# A minibinder interface on an Activator of Hsp90 ATPase homologue domain

## The covered surface

The binder covers a surface of strands, loops and an adjoining helical stretch on its target, an Activator of Hsp90 ATPase homologue 1/2-like C-terminal domain-containing protein. Aromatic, aliphatic and proline side chains lie there among polar and charged groups.

Target sequence: MKNRELRTYAHFPVSIDLLWKVWTEPDHLIHWWGPKEFTNTIHQWDFQNEGEWKMTMHGPDGTNYPNRSIFKEIIPHKKIVFEHFNPHFITTVSFENQGDSVLLDWSLLFDSEEMYEIIVKAHQADKGQQENIEKLTLYLAELQINQ

Starting binder, 80 residues: SSSASSLYFLISLLYEAGVEEAEGDEDQDRAIDAALVRAARRRRPRVDLEDVVRLLRHQFPDRSLEEFRRRFERARRRVR

In silico complex, binder last:
């Protein structure tokens, strides 16, 4: 099977307003974005179509990994599409409001099956994405306790 | 430690070498060689240099696999 898409569904027992806020406000995003044991610094967050998102991921050993994306489509409370560079892939995040919960559909579309095999199979981007979802879940729970 | 560190190393390697911004053969040569030298220097954890070559071939599809392997061998000798 030729597969070039990593697609993950996650359910969050929170309002769409809260989930959208933590996805789109950098002061929230920095607390949960990235795999386990990574932190980050956002250098540029131009949250509009064709706006640039630049950040540095900080690994657990102190190594810094710069990263760049361009936002392609933003539909409030529904959808965020951004283009990642080096390697290239398109991320689509769709928010399905279910009232007091949200179903998130998170897709990474790679340019080819070969790129998928390197990034997902050889370097386990799927595990990294699951760790990212776990961090988001914990962050949302923390916010609800502290209100 | 983990595959997340190797993934982000690959991402940052292409970014810091200027692969996205490289235009023309001379700029591309410098970006490719810089990426390969940086990959060859990494020891903890070591990166799979074939994965680096495959990523570079994806970015520069007009260059042959043999060219990437020749540059890889040169980079490896420079760091040893």
């Amino acid at each position: 099977m030729k597969n070039r898409e990593l697609r993950t569904y996650a359910h969050f027992p929170v309002s769409i307003d809260l989930l959208w806020k933590v996805w789109t406000e950098p002061d929230h995003l920095i607390h949960w974005w990235g795999p386990k044991e990574f932190t980050n610094t956002i250098h540029q967050w131009d949250f509009q179509n064709e706006g640039e998102w630049k950040m540095t991921m900080h690994g657990p050993d102190g190594t810094n990994y710069p990263n760049r994306s361009i936002f392609k489509e933003i539909i409030p409370h529904k959808k965020i599409v951004f283009e990642h560079f080096n390697p290239h892939f398109i991320t689509t995040v769709s928010f399905e409001n279910q009232g007091d919960s949200v179903l998130l559909d998170w897709s990474l579309l790679f340019d080819s099956e070969e790129m998928y095999e390197i990034i997902v199979k050889a370097h386990q981007a799927d595990k990294g994405q699951q760790e990212n979802i776990e961090k988001l879940t914990l962050y949302l729970a923390e916010l609800q306790i502290n209100q | 430690s983990s595959s997340a560190s190797s993934l982000y190393f690959l991402i940052s390697l292409l970014y810091e070498a200027g692969v996205e911004e490289a235009e023309g053969d001379e700029d591309q040569d410098r970006a490719i060689d810089a990426a390969l030298v940086r990959a060859a220097r990494r020891r903890r954890p070591r990166v799979d240099l074939e994965d680096v070559v495959r990523l570079l071939r994806h970015q520069f599809p007009d260059r042959s696999l043999e060219e990437f392997r020749r540059r890889f061998e040169r980079a490896r000798r420079r760091v040893r």

Binder helix 1 lies across target Pro35, Phe38 and the strand bearing Tyr65, and also reaches Pro87 and His123. Binder helix 3 meets the target helix that carries Glu114, Met115 and Ile118.

All structures and binding outcomes here are computed, and none has been measured. Each design makes one or more changes to the incumbent, the best binder so far, and is compared with it.

## Helix 1 and the binder's periphery

The first design carries Ser12Arg, replacing a small helix 1 residue that sits against target Tyr65 and Pro66. With this change on the binder, predicted binding falls below that of the starting design, which remains the incumbent. The variant cannot be placed on the target with confidence, so its contacts are unknown. A long, charged side chain may simply not fit where serine approaches the strand.

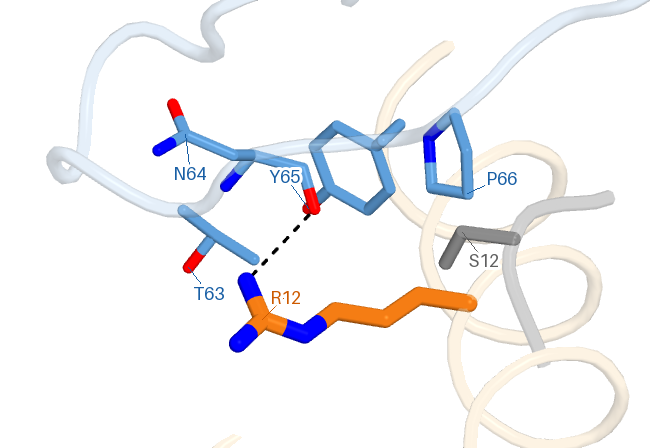
Ser12Arg near target Tyr65 and Pro66, with the old side chain in gray, the new one in orange and target residues in blue. Each close-up shows one of several predicted models, with close polar atoms joined by dashes; the text goes by what most predictions agree on, which may be fewer bonds.

Ser5Trp enlarges a helix 1 residue that only grazes target Phe38, Pro60 and Tyr65. According to the model, it probably leaves recognition of the target intact, and it is not adopted. The indole rests on target Phe38, Pro60 and Asp61, but binder Ala4, Leu7 and Tyr15 lose touch with target Phe38, His123 and Arg68, respectively. The gains and losses plausibly cancel.

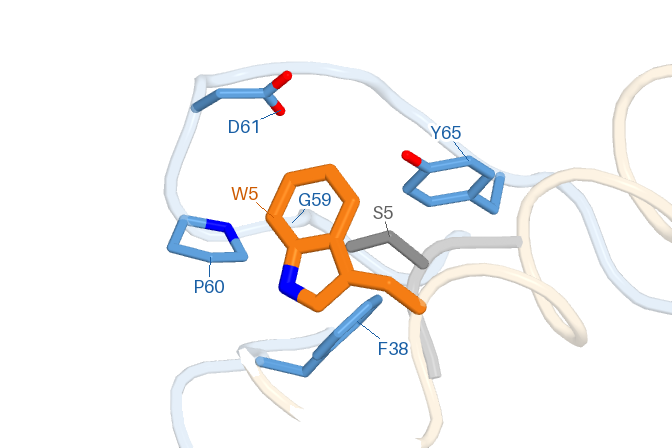
Ser5Trp beside target Phe38, Pro60, Asp61 and Tyr65.

Asp48Glu lengthens an acidic loop residue that has no lasting contact with the target. Modelled binding holds steady, and the incumbent stays. Glutamate also fails to engage the target, as might be expected of a conservative change outside the interface.

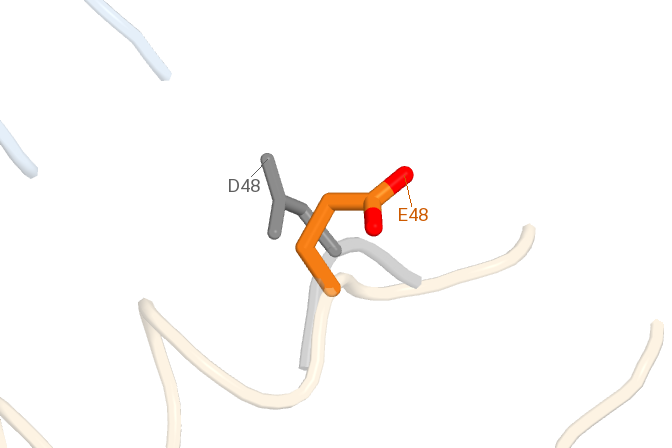
Asp48Glu, with no target residue near enough to be drawn.

Leu14Gln puts an amide in place of a helix 1 leucine that touches target Asn86. Once it is in the sequence, affinity is expected to be about the same, and leucine is retained. Glutamine meets both Asn86 and Pro87 of the target, while binder Ile11, Tyr15 and Glu16 part from target His84, Arg68 and Pro66, respectively. This partly polar loop seems to accept a polar neighbor without rewarding it.

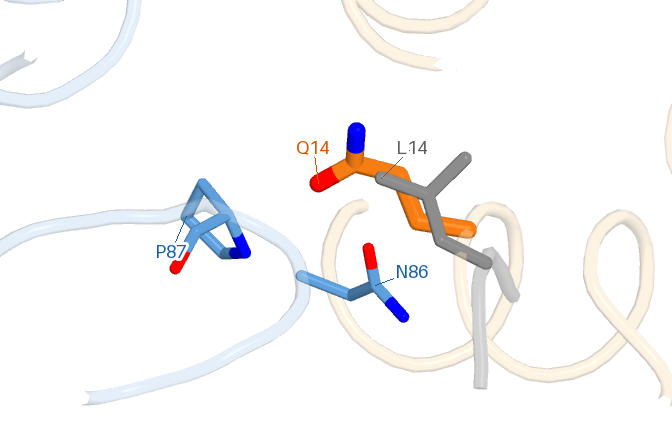
Leu14Gln with target Asn86 and Pro87.

Tyr8Trp alters the helix 1 aromatic that lies among target Pro35, Phe38, Met57 and Tyr65. The predicted consequence is stronger binding, and this design becomes the incumbent. Tryptophan keeps target Phe38, Met57 and Tyr65 and reaches Asn67 in place of Pro35. Among other shifts, binder Leu14 gains target Pro87, and binder His58 hydrogen-bonds to target Ser112. The broader ring probably covers this largely hydrophobic patch more fully.

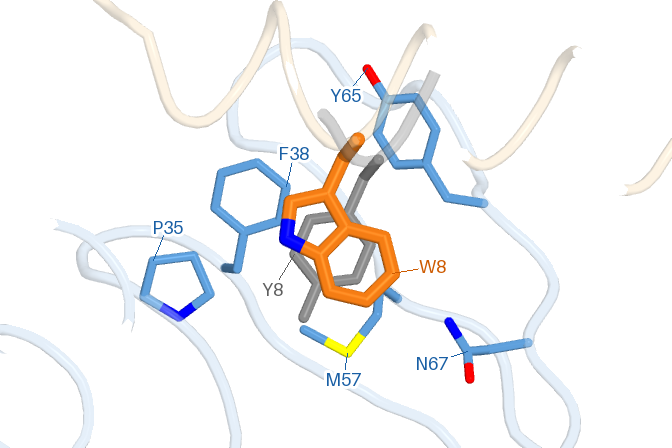
Tyr8Trp among target Pro35, Phe38, Met57, Tyr65 and Asn67.

## Helix 3 and the target helix

His58Asn replaces a helix 3 histidine that, in the incumbent, hydrogen-bonds to target Ser112 and Glu114 and leans on Met115. With asparagine on the binder, predicted binding goes down, and the change is set aside. The amide bonds to target Asp111 instead and stays against Met115, while binder Leu14 and Leu55 lose target Pro87 and Ile118, respectively. In this background, the lost packing may outweigh a salt bridge gained between binder Glu20 and target Arg68.

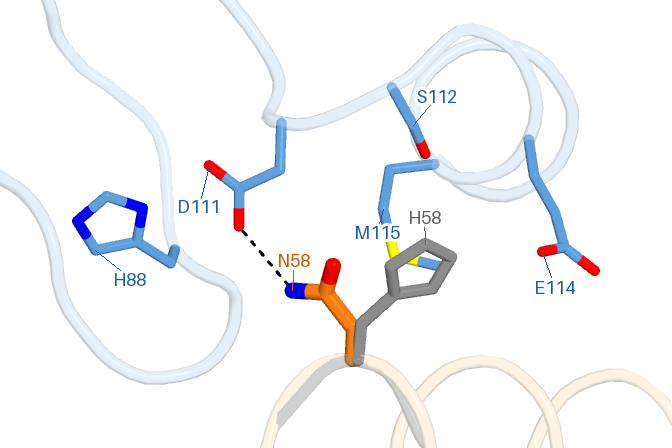
His58Asn near target Asp111, Ser112, Glu114 and Met115.

Arg54Ser shortens a helix 3 residue that forms a salt bridge with target Glu114 and lies along Ile118. The model suggests that this probably impairs recognition, so the incumbent stands. Serine keeps a hydrogen bond to target Glu114 but offers neither the charge pairing nor the reach to Ile118, which may explain the cost in this particular sequence.

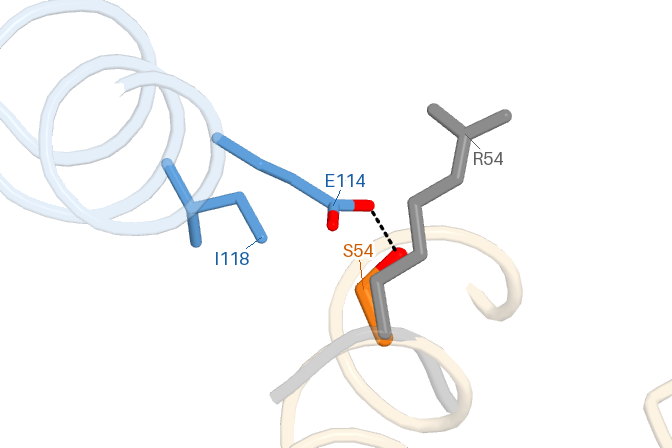
Arg54Ser with target Glu114 and Ile118.

Arg54Lys + Leu55Trp + His58Thr alters much of the contact face of helix 3. In the incumbent, the arginine pairs with target Glu114, the leucine touches target Ile118 and Ile119, and the histidine bonds to target Ser112 and Glu114. Modelled binding drops, and none of these changes is kept. Tryptophan spreads over target Pro87, Met115, Ile118 and Ile119, but lysine scarcely reaches the target, and threonine touches Glu114 and Met115 without hydrogen bonding. Added bulk may not repay the lost polar interactions, although no single change can be blamed.

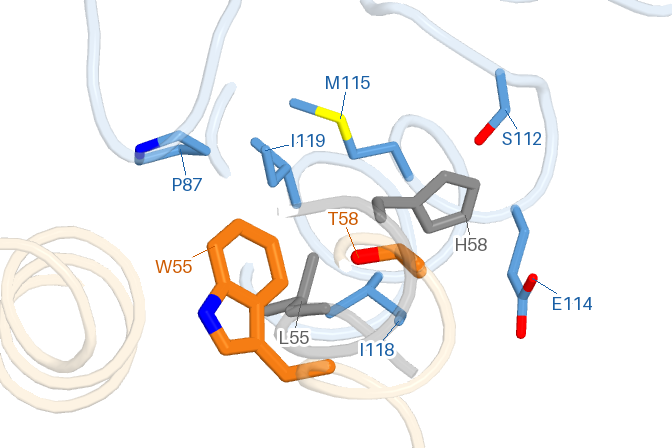
Leu55Trp + His58Thr near target Pro87, Glu114, Met115, Ile118 and Ile119.

## Helix 1 and the target strands

Tyr15Ile exchanges a helix 1 ring lying on target Pro66 and Asn67 for a branched aliphatic group. With it in the sequence, expected affinity is lower, and tyrosine stays. Isoleucine retains target Pro66 but touches Asn86 in place of Asn67. The longer, flatter tyrosine probably follows this partly polar strand better.

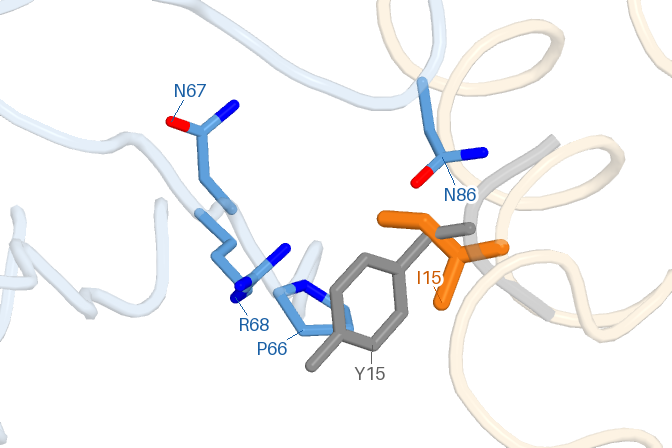
Tyr15Ile beside target Pro66, Asn67, Arg68 and Asn86.

Trp8Tyr + Asp48Glu + Phe60Tyr replaces the tryptophan that contacts target Phe38, Met57, Tyr65 and Asn67, along with two binder loop residues that make no persistent contact. The computed consequence is weaker binding, and the incumbent is unchanged. Binder Tyr8 regains target Pro35 and gives up Asn67, while the loop residues remain unengaged. Position 8 is the likeliest cause, since the earlier single change favored tryptophan and Asp48Glu alone made little difference. Phe60Tyr is not examined separately.

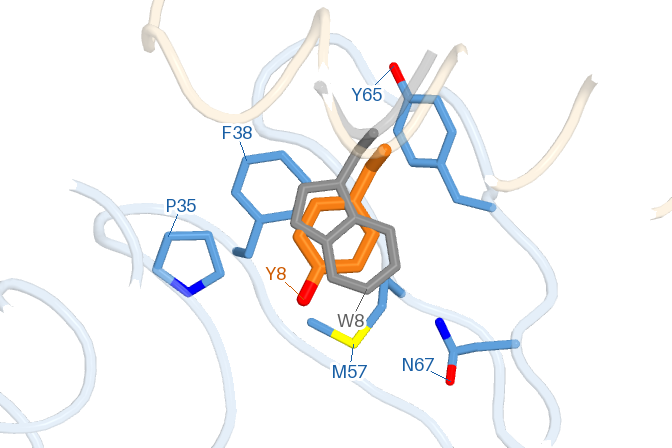
Trp8Tyr among target Pro35, Phe38, Met57, Tyr65 and Asn67.

Trp8Asn substitutes a small amide for the same tryptophan, on the patch around target Phe38 and Met57. Predicted binding is down relative to the incumbent, which keeps its tryptophan. Asparagine touches target Phe38 and Tyr65 but falls short of Met57 and Asn67. Together with the tyrosine comparison, this suggests that the patch favors a large nonpolar surface.

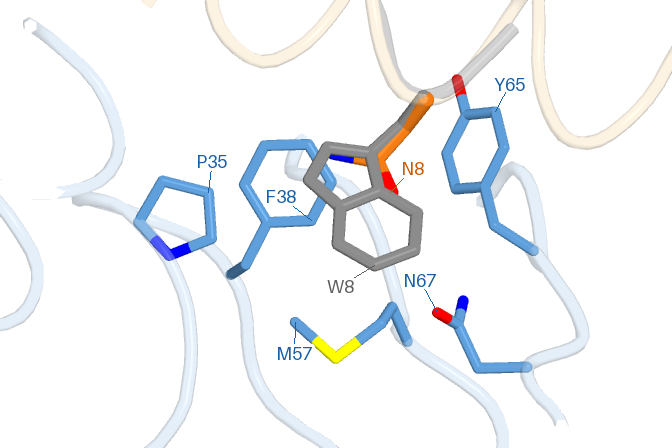
Trp8Asn with target Pro35, Phe38, Met57, Tyr65 and Asn67.

Ile11Tyr changes a residue one turn further along helix 1, where isoleucine touches target Pro87. By the model's estimate, it probably enhances recognition, and the design becomes the incumbent, carrying both Trp8 and Tyr11. Tyrosine keeps target Pro87 and extends to His84, while binder Leu55 gains target Met115. Aromatic rings sit well against proline and histidine, and the extra reach likely helps to span the loop and its neighboring strand.

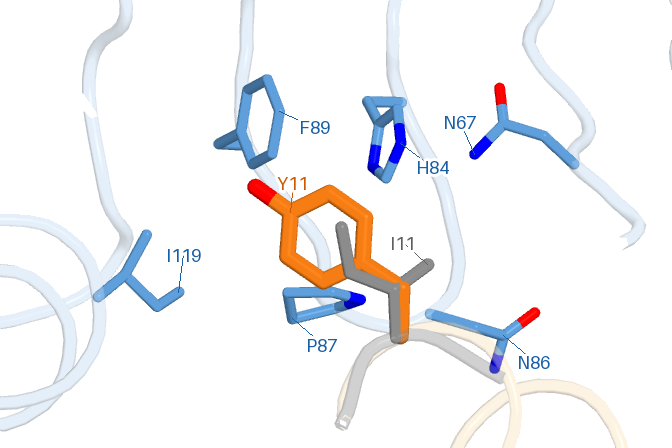
Ile11Tyr near target His84, Pro87, Phe89 and Ile119.

## The target helix and surrounding loops

Arg54Ser is now made alongside binder Tyr11, again removing the arginine that pairs with target Glu114 and touches Ile118. Modelled binding holds steady, and the incumbent is retained. Serine hydrogen-bonds to target Glu114 as before, but here binder Tyr11 gains target Ile119 and binder Glu20 forms a salt bridge with target Arg68. These contacts may offset the loss, so the value of the arginine appears to depend on its background.

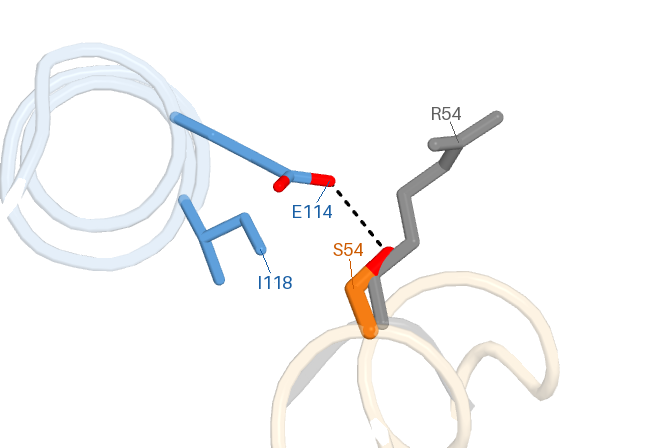
Arg54Ser beside target Glu114 and Ile118.

Ser1Glu + Ala4Val + Leu14His changes the binder's N terminus and two helix 1 positions. The serine brushes target Lys36, Lys127 and Glu131, the alanine nestles against Pro35 and Phe38, and the leucine meets Asn86 and Pro87. With all three changes present, affinity is expected to be far lower, and they are discarded. Glutamate finds no stable partner, valine keeps target Pro35 but trades Phe38 for Gly128, and histidine adds a hydrogen bond to target Asn86. Binder Tyr15 and Leu55 lose target Asn67 and Ile118, respectively. The branched valine might displace the helix, but the individual effects cannot be separated.

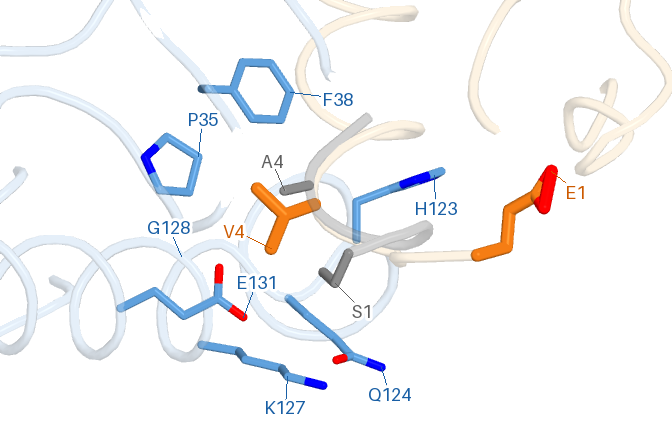
Ser1Glu + Ala4Val near target Pro35, Phe38, Lys127, Gly128 and Glu131.

Asp51Phe replaces a helix 3 aspartate that hydrogen-bonds to target His123 and touches Ile118. The predicted consequence is greatly weakened binding, and aspartate stays. Phenylalanine lies against target Ala122 and His123 without the hydrogen bond. Binder Ala4, Tyr11 and Tyr15 also lose target Phe38, His84 and Asn67, respectively, which suggests that the short polar side chain helps to seat helix 1 as well.

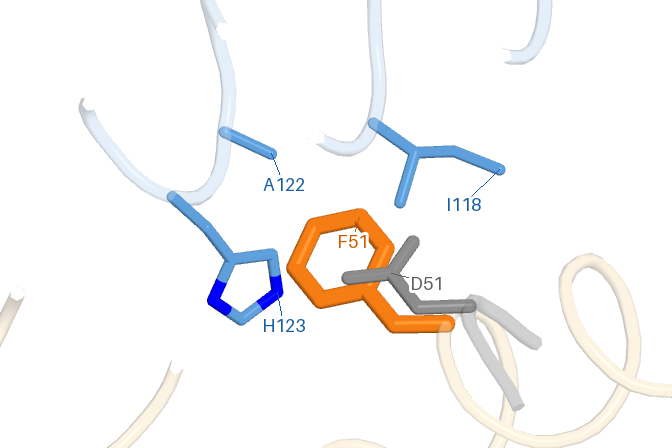
Asp51Phe with target Ile118, Ala122 and His123.

Val47Ile + Arg54Ser + His58Asn alters a loop valine with no sustained contact, the arginine against target Glu114 and Ile118, and the histidine that bonds to target Glu114 and touches Met115. With these changes on the binder, predicted binding goes up, and all three enter the incumbent. Isoleucine just grazes target His123, serine bonds to Glu114, and asparagine bonds to Asp111 while resting on Met115. Binder Trp8 gains target Pro35, binder Tyr11 gains target Ile119, and binder Glu20 pairs with target Arg68.

Neither helix 3 change helps alone in earlier backgrounds, and Val47Ile is never isolated, so the gain belongs to the combination. The smaller polar residues may let the helices settle differently here, but the contacts do not fully explain the result.

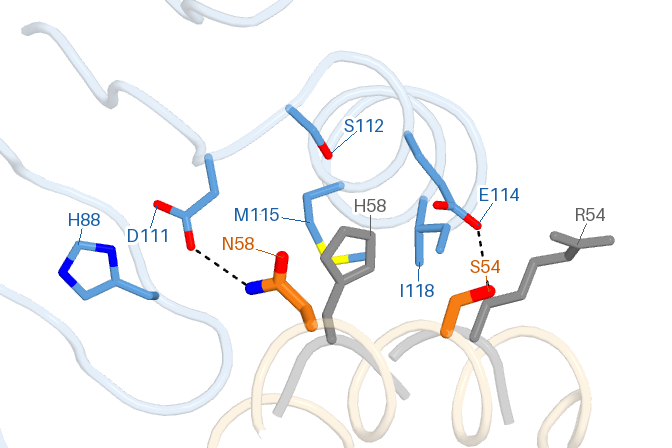
Arg54Ser + His58Asn near target Asp111, Glu114, Met115 and Ile118.

Tyr11Ile restores the original residue at a position where tyrosine now contacts target His84, Pro87, Phe89 and Ile119. In the model, this probably impairs recognition severely, and tyrosine is kept. Isoleucine reaches only target Asn86 and Pro87. Binder Ser12 also loses target Pro66, and binder Tyr15 loses target Asn67 and Arg68. The ring thus appears both to fill its own site and to steady helix 1 along the strand.

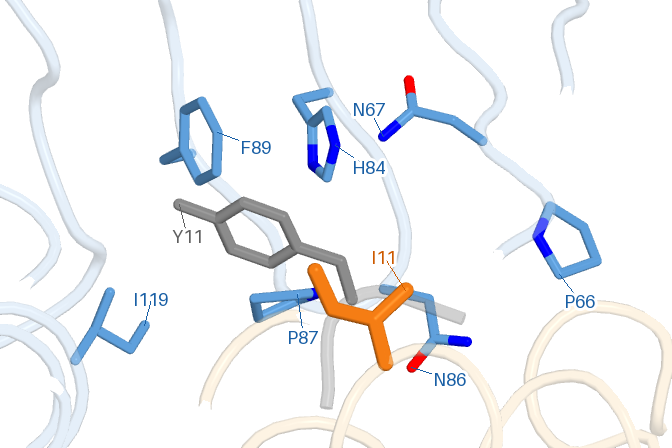
Tyr11Ile among target His84, Asn86, Pro87, Phe89 and Ile119.

Asp51Ile places a branched hydrocarbon where aspartate bonds to target His123 and touches Ile118. Modelled binding drops sharply, and the incumbent stands. No reliable arrangement of the complex emerges, so new contacts cannot be assigned. Isoleucine and phenylalanine differ in shape, yet neither side chain can replace the hydrogen bond, which points to that interaction as the likely common loss.

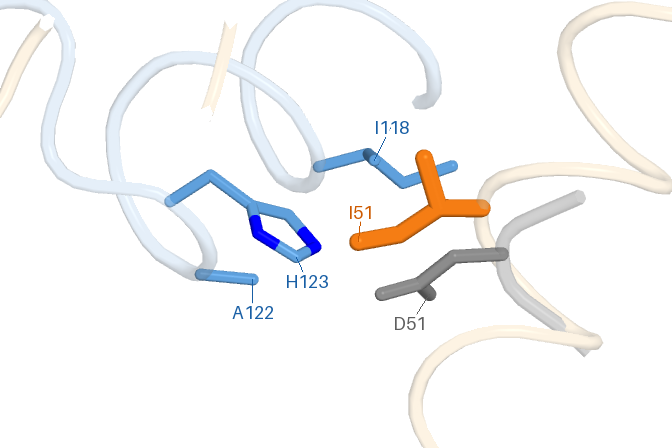
Asp51Ile laid onto the earlier design's pose, with target Ile118, Ala122 and His123.

## The whole interface

The best design overall carries Tyr8Trp + Ile11Tyr + Val47Ile + Arg54Ser + His58Asn. Its predicted binding is far better than that of the starting design, and its interface is modelled with confidence.

Final binder: SSSASSLWFLYSLLYEAGVEEAEGDEDQDRAIDAALVRAARRRRPRIDLEDVVSLLRNQFPDRSLEEFRRRFERARRRVR

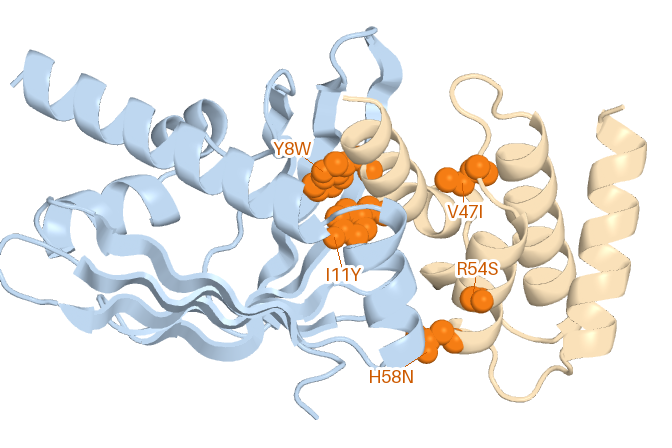
The whole final complex, with the target in pale blue, the binder in pale orange and the side chains that differ from the start as orange spheres.

The predictions favor a binder whose first helix presents a row of aromatic side chains. Tryptophan at position 8 covers the target patch around Phe38, Met57 and Tyr65. Tyrosine at position 11 reaches target His84, Pro87, Phe89 and Ile119, and tyrosine at position 15 follows the target strand from Pro66 to Arg68.

On helix 3, the predictions favor aspartate at position 51, hydrogen-bonded to target His123. Binder positions 54 and 58 suit polar residues able to bond with target Glu114 and Asp111, but serine and asparagine are favored there only as a set with binder Ile47, in a design that already has Tyr11.

The changes to avoid, by the same predictions, are a hydrophobic residue at binder position 51, arginine in place of the small Ser12, and smaller side chains at positions 8, 11 and 15. The combinations Ser1Glu + Ala4Val + Leu14His and Arg54Lys + Leu55Trp + His58Thr are also disfavored. Tryptophan at position 5, glutamine at 14 and glutamate at 48 are each tolerated in the starting design, with no predicted gain.